Biochemist: The target is the GIY-YIG domain of UPF0213 protein DP2720 from Desulfotalea psychrophila: PAWFVYIVQCADGTLYTGITTNIARRITEHNSSAKGARYTRSRRPVMLVYRETCRDRSEASKREYAIKQLSPTRKRT

The starting binder is a nanobody, numbered sequentially: QLQLVESGGGLVQAGGSMRLSCAASRNIGRFWMGWHRQAPGKQRELVAKIDNYQTHVADSVKGRFTISRDNTKNTVYLQMNSLKVEDTAVYYCAALNTKVFLFYWGQGTQVTVSS

In silico complex, binder last:
Amino acid sequence: PAWFVYIVQCADGTLYTGITTNIARRITEHNSSAKGARYTRSRRPVMLVYRETCRDRSEASKREYAIKQLSPTRKRT
Amino acid sequence: QLQLVESGGGLVQAGGSMRLSCAASRNIGRFWMGWHRQAPGKQRELVAKIDNYQTHVADSVKGRFTISRDNTKNTVYLQMNSLKVEDTAVYYCAALNTKVFLFYWGQGTQVTVSS
């Protein structure tokens, strides 16, 4: 199946990056279930702000790592 | 800082077309650029995005909406064809600087599709 890298913007304006095979399901998990990430649970609601299609999980993981090496958001516009 | 200003919204009849523009205050060639929309009572959703590698449009608008950009004018466009009443929303331009991980929103432009 296709893999995706995604970024959500949290309620506090910060960004969270992840990978998944199903973006809609994953966003629902972040907003409403214990399966969401600890980071996003305390910062709900989150909103999808970026997505990128990747060939496989390995490419998605490498891309996620590269995105996470960028400076975290220091401020919002 | 990056400022984004949307224009081109307004009232249009169902079946019609409309082109939104998003003017950026500086060069956007290295940015992820996108359009989001928020209908009354609904969550804001990604409609389309463009970067140096790929484009994406949401399934609900696939075949009807096209995103493009002109880096010489620092402008991103959303061409909306075959408009439906359910496309009524405030449309927001968005940008992500992936080098420093900063995200920017425009102020939005209203699109109203009448039957």

Structural biologist: Structures and outcomes here are computed rather than measured, with each effect drawn from comparing predicted interfaces.

Biochemist: Does binding get worse or better with W32I and F101L in the binder?

Structural biologist: Worse, the prediction says. W32 in CDR1 lies against the target's strand residues V49 and Y50, while F101 in CDR3 nestles among target I7, L15, I67, L70 and P72. The variant cannot be placed reliably, so its contacts are unknown. Shrinking both aromatics may remove too much nonpolar surface, but neither swap can be blamed alone. The starting sequence remains the working design.

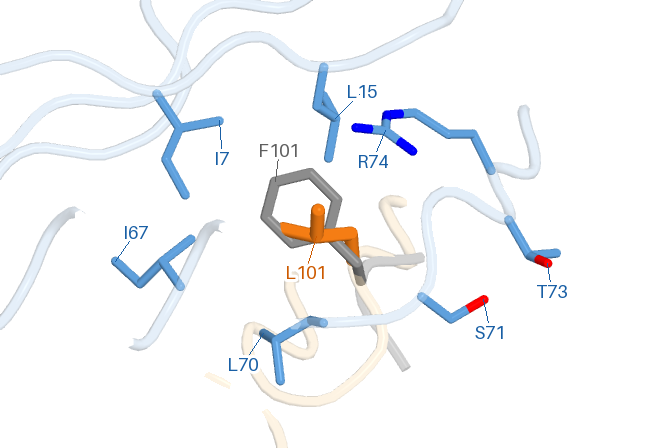
F101L near target I7, L15, I67 and L70, with the old side chain gray, the new one orange and target residues blue. In every panel, a dashed line is a polar contact in that particular model; only those that persist from model to model count as bonds in the text.

Biochemist: Is the variant with W32V and T98L a poorer binder than the working design?

Structural biologist: No, it is predicted to be a better one, and both swaps carry forward. V32 keeps target Y50 but gives up V49. In CDR3, T98 only grazes target L70, whereas L98 rests on Y50. The binder's F101 also loses target L70. Leucine against the tyrosine ring may outweigh those losses, though the swaps share the credit.

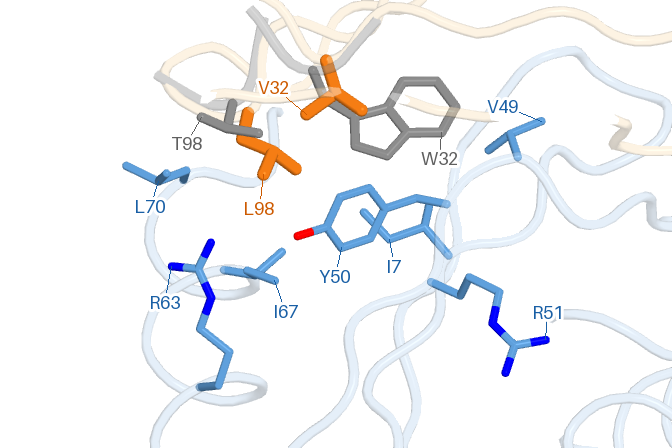
W32V and T98L beside target V49, Y50 and L70.

Biochemist: What happens to affinity when K99D and F101Y go in?

Structural biologist: Predicted affinity holds about steady, so neither is kept. Binder position 99 only brushes target L70 with either charge. Y101 retains target L15, I67 and S71, loses I7 and P72, and hydrogen bonds to both the backbone and side chain of T17. The new bonds may simply offset the lost packing.

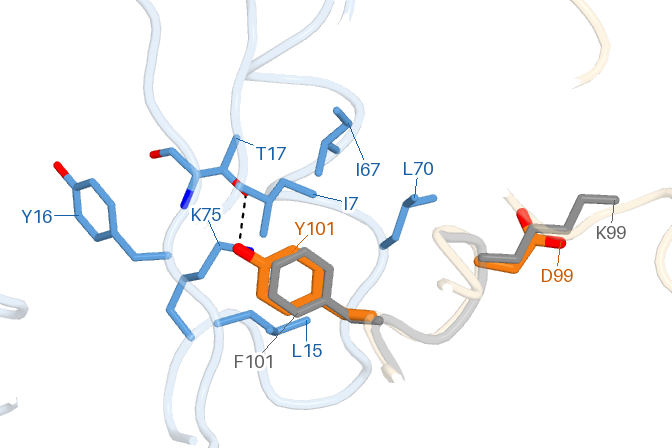
F101Y and K99D with target L15, T17, I67 and L70.

Biochemist: Is Q54Y with L96W an improvement or a regression?

Structural biologist: A large predicted regression, and the working design stands. Q54 in CDR2 sits at the fringe of target E52 and T53, and L96 in CDR3 leans on target Y50. No dependable complex emerges for the variant. Tryptophan may be too bulky beside Y50, but the new tyrosine could also be responsible.

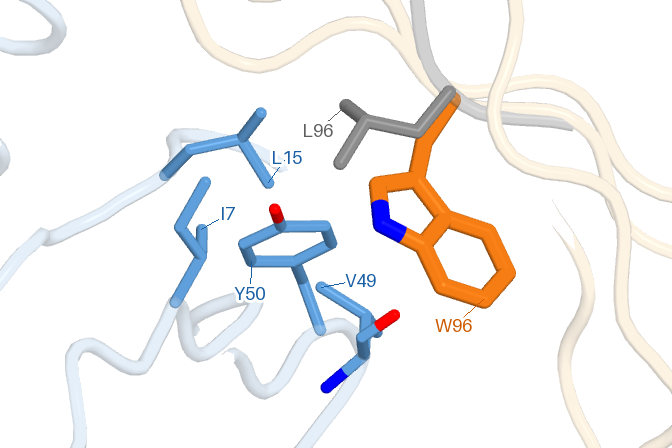
L96W laid onto the earlier design's pose, near target L15, V49 and Y50.

Biochemist: Do V32A and F101L together improve or worsen binding?

Structural biologist: They improve predicted binding, and both join the working design. A32 still reaches target Y50, which the binder's K49 now touches too. L101 keeps target I67 and S71 while losing I7, L15 and P72, so its contacts don't explain the gain. Alanine may let neighbouring side chains settle around Y50. F101L also appears in the weaker variant with W32I, which suggests that the residues at binder positions 32 and 98 matter.

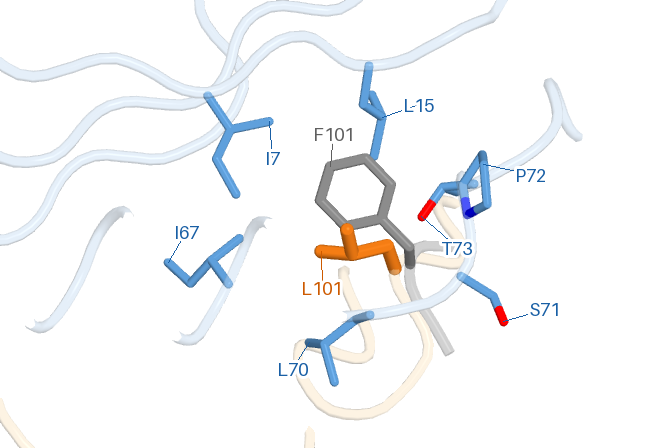
F101L among target I7, L15, I67, S71 and P72.

Biochemist: How would you sort D51E with L101K: stronger binder, weaker binder or no change?

Structural biologist: A much weaker binder, as modelled, so both are dropped. Beforehand, the binder's D51 skims target Y50, and L101 sits against target I67 and S71. Afterwards there is no trustworthy arrangement to inspect. Burying a charged lysine in that largely nonpolar patch is probably costly, although the longer glutamate may contribute.

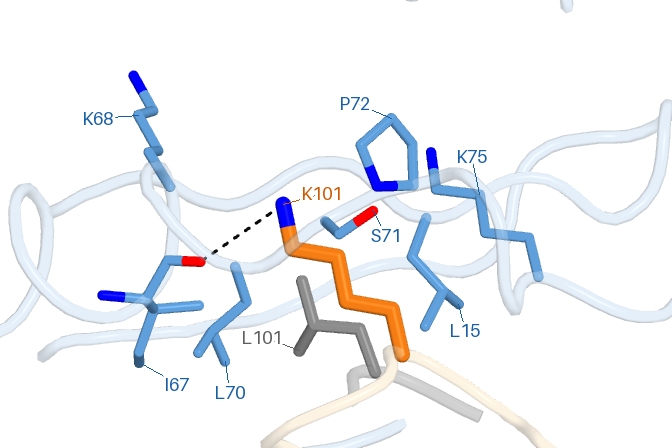
L101K near target L15, I67, L70 and S71.

Biochemist: Does binding get worse or better with K49M?

Structural biologist: Better, by the prediction, and the swap is kept. K49 in CDR2 touches target Y50 and hydrogen bonds to the backbone of R51. Methionine gives up that bond but lies against both residues. The binder's Q54 moves its hydrogen bond from the backbone of target T53 to that of R51, while binder L46 loses target R51 and binder L101 loses target S71. A flexible, uncharged chain plausibly suits the tyrosine ring and avoids placing a positive charge beside arginine.

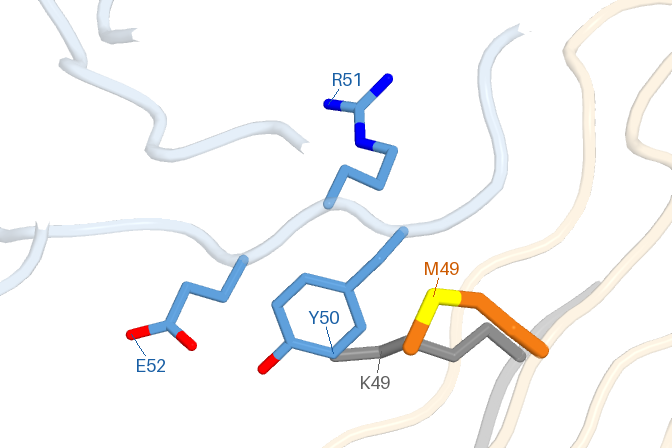
K49M beside target Y50, R51 and E52.

Biochemist: Is the variant with K99R and F103N a poorer binder?

Structural biologist: Yes, it is predicted to be far poorer, and it is set aside. The binder's K99 hardly reaches target L70, but F103 in CDR3 covers target Q9, L15 and V49. The variant has no clear docking position. Replacing that ring with a small polar amide seems the likelier cause, though the pairing leaves this unproven.

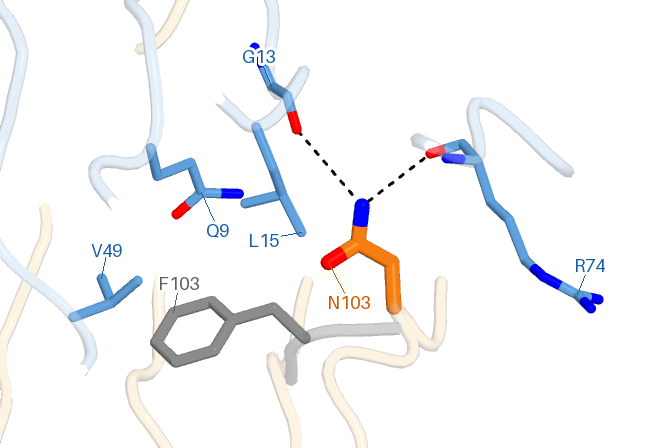
F103N with target Q9, L15 and V49.

Biochemist: What happens to affinity with Q54R and H56N?

Structural biologist: Computed affinity falls sharply, so the working design stays. Binder position 54 trades its hydrogen bond to the backbone of target R51 for a salt bridge with target E52. N56 touches R51, as the histidine does. These contacts don't readily explain so large a drop. An exposed salt bridge may be poor compensation for a backbone bond and a ring against arginine.

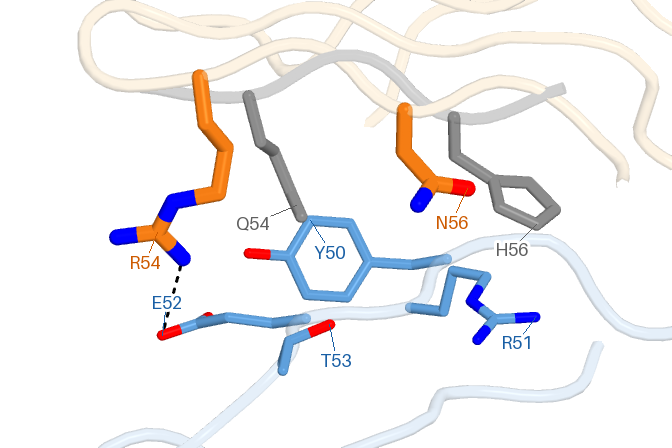
Q54R and H56N alongside target R51, E52 and T53.

Biochemist: Is L98D with L101N an improvement or a regression?

Structural biologist: A severe regression in predicted binding, and neither is retained. In the working design, L98 meets target Y50, and L101 now meets target I67, L70 and P72. With both made polar, the binder finds no convincing position. Aspartate and asparagine are costly to strip of water, and these surfaces probably offer little in return.

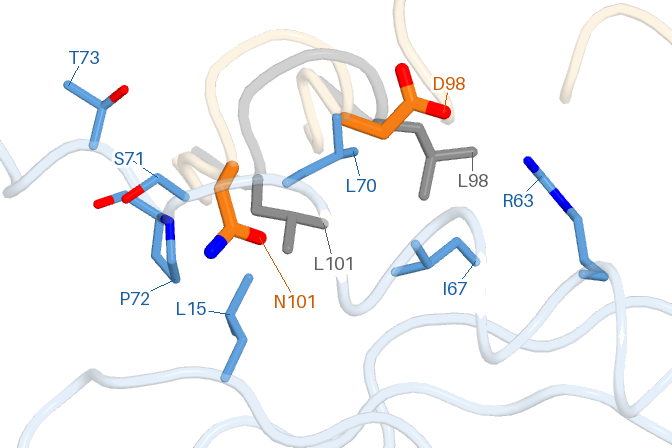
L101N and L98D laid onto the earlier design's pose, near target R63, I67, L70 and P72.

Biochemist: Do L98N and F103N improve or worsen binding?

Structural biologist: They greatly worsen modelled binding and are discarded. They remove the leucine on target Y50 and the ring over target Q9, L15 and V49, and the resulting complex is too uncertain to read. Both variants containing F103N fare badly, which fits a need for nonpolar cover on these strands without isolating either swap.

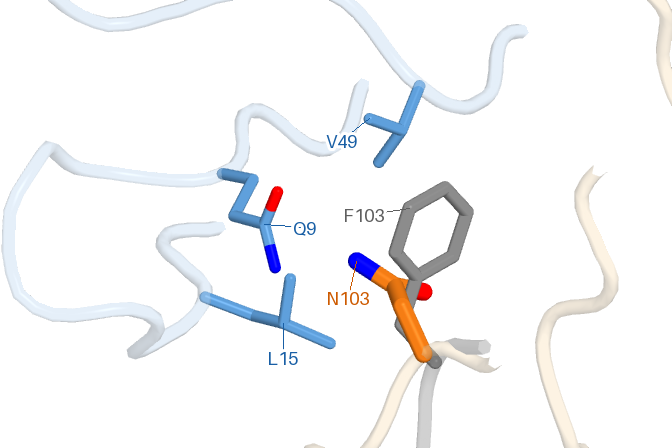
F103N laid onto the earlier design's pose, beside target Q9, L15 and V49.

Biochemist: Where does L102F belong: stronger, weaker or no change?

Structural biologist: Essentially no predicted change, so leucine stays. L102 in CDR3 only skirts target R74 and K75. F102 rests on target T73 and hydrogen bonds to it through its own backbone, and the binder's L101 gains T73 as well. Extra contact with this part of the target apparently adds little.

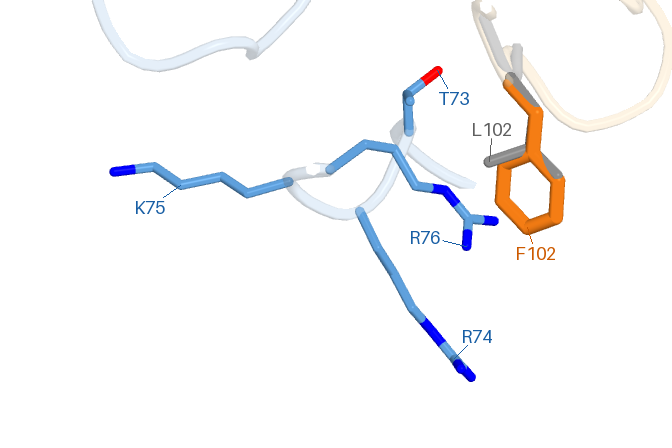
L102F near target T73, R74 and K75.

Biochemist: Does binding get worse or better with D51T and L98Y?

Structural biologist: Far worse, going by the prediction, and both are left behind. In the working design, D51 in CDR2 hydrogen bonds to target Y50 while L98 presses against the same residue. The variant's placement is unresolved. Threonine may fail to replace the bond, or tyrosine may crowd a space that fits leucine.

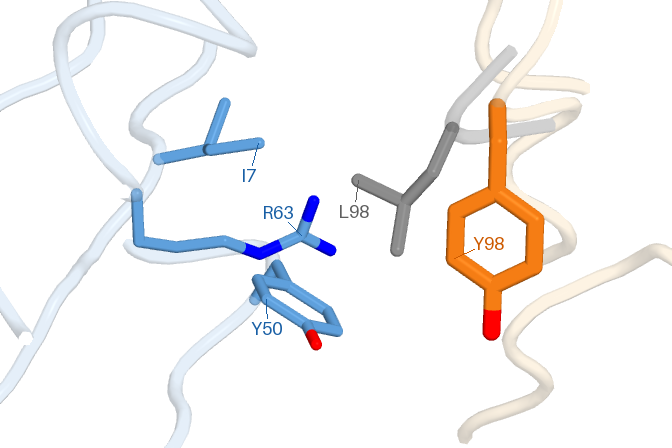
L98Y laid onto the earlier design's pose, with target I7, Y50 and R63.

Biochemist: Is the variant with L98D and F103P a poorer binder?

Structural biologist: Yes, it is expected to be much poorer, and the working design is unchanged. Again the side chains covering target Y50 and the Q9, L15 and V49 patch are replaced, leaving no credible complex. Aspartate brings charge to a nonpolar contact, and proline may distort CDR3 as well as removing the aromatic ring.

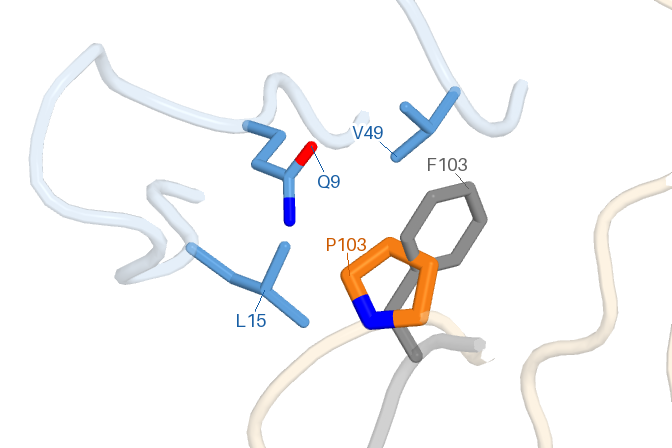
F103P laid onto the earlier design's pose, near target Q9, L15 and V49.

Biochemist: What happens to affinity when M49K and Q54T are introduced?

Structural biologist: Predicted affinity falls, so M49 and Q54 stay. Lysine keeps target Y50 and swaps methionine's packing on R51 for a bond to its backbone. T54 loses glutamine's bond to that backbone and makes no lasting contact. Binder L46 regains target R51, while binder F103 loses target Q9. The result fits undoing the gain from K49M, though threonine may add to the cost.

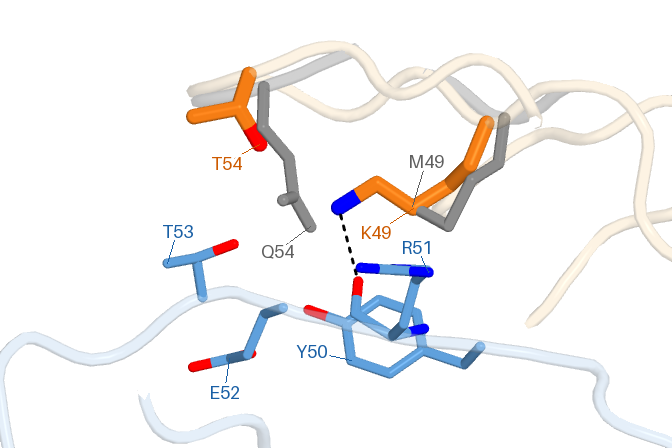
M49K and Q54T beside target Y50, R51, E52 and T53.

Biochemist: Is L98I an improvement or a regression?

Structural biologist: Neither; it is predicted to perform about on par, and leucine stays. L98 contacts target Y50, whereas I98 reaches target I7 and I67 too. The position seems to accept either aliphatic shape, with no evident reward for the added neighbours.

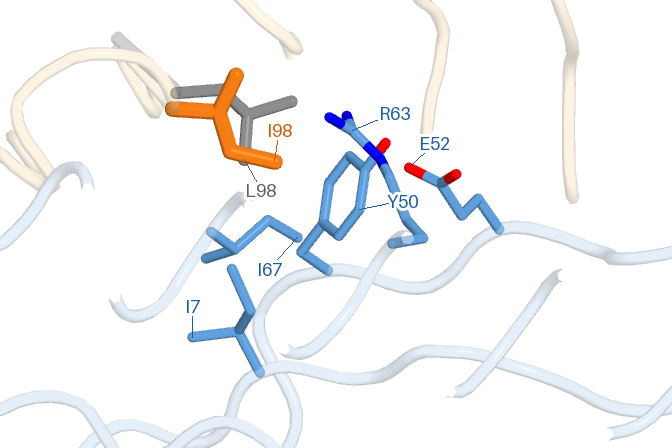
L98I among target I7, Y50 and I67.

Biochemist: Which design comes out best overall?

Structural biologist: The one carrying W32A, K49M, T98L and F101L, which has a confidently modelled interface and is predicted to bind far better than the start: QLQLVESGGGLVQAGGSMRLSCAASRNIGRFAMGWHRQAPGKQRELVAMIDNYQTHVADSVKGRFTISRDNTKNTVYLQMNSLKVEDTAVYYCAALNLKVLLFYWGQGTQVTVSS

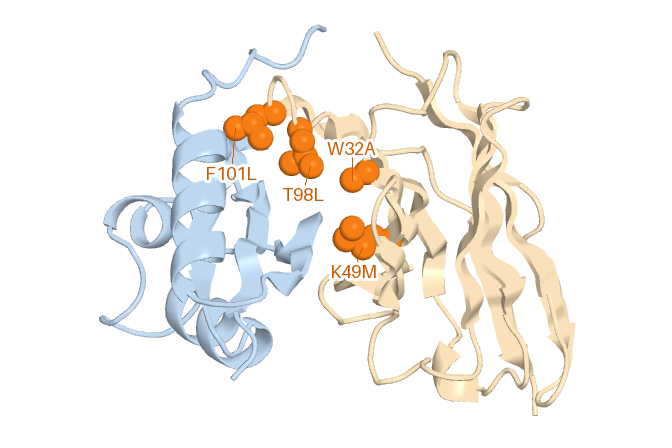
The whole final complex, with the target pale blue, the binder pale orange and the side chains that differ from the start as orange spheres.

Biochemist: What does this target want from a binder?

Structural biologist: The predictions favor small to medium nonpolar side chains around target Y50: alanine at binder position 32, methionine at 49, leucine at 96, and leucine or isoleucine at 98. Only methionine's benefit is isolated by a single swap. Nearby, binder D51 hydrogen bonds to Y50, binder Q54 bonds to the backbone of target R51, and binder H56 lies against that arginine.

They also favor an uncharged, hydrophobic residue at binder position 101, here leucine facing target I67, L70 and P72, and phenylalanine at 103 over target Q9, L15 and V49. The binder's framework residues R44, L46 and W105 add contacts with target Q9, M47 and L48, but their preferences are untested. Binder positions 99 and 102 look tolerant.

The predictions argue against charged or small polar residues at binder positions 98, 101 and 103, proline at 103, large aromatics at 96 or 98, and disturbing D51, Q54 or H56. Those warnings all come from paired swaps, so each is tentative on its own. Added contacts alone do not guarantee better predicted binding.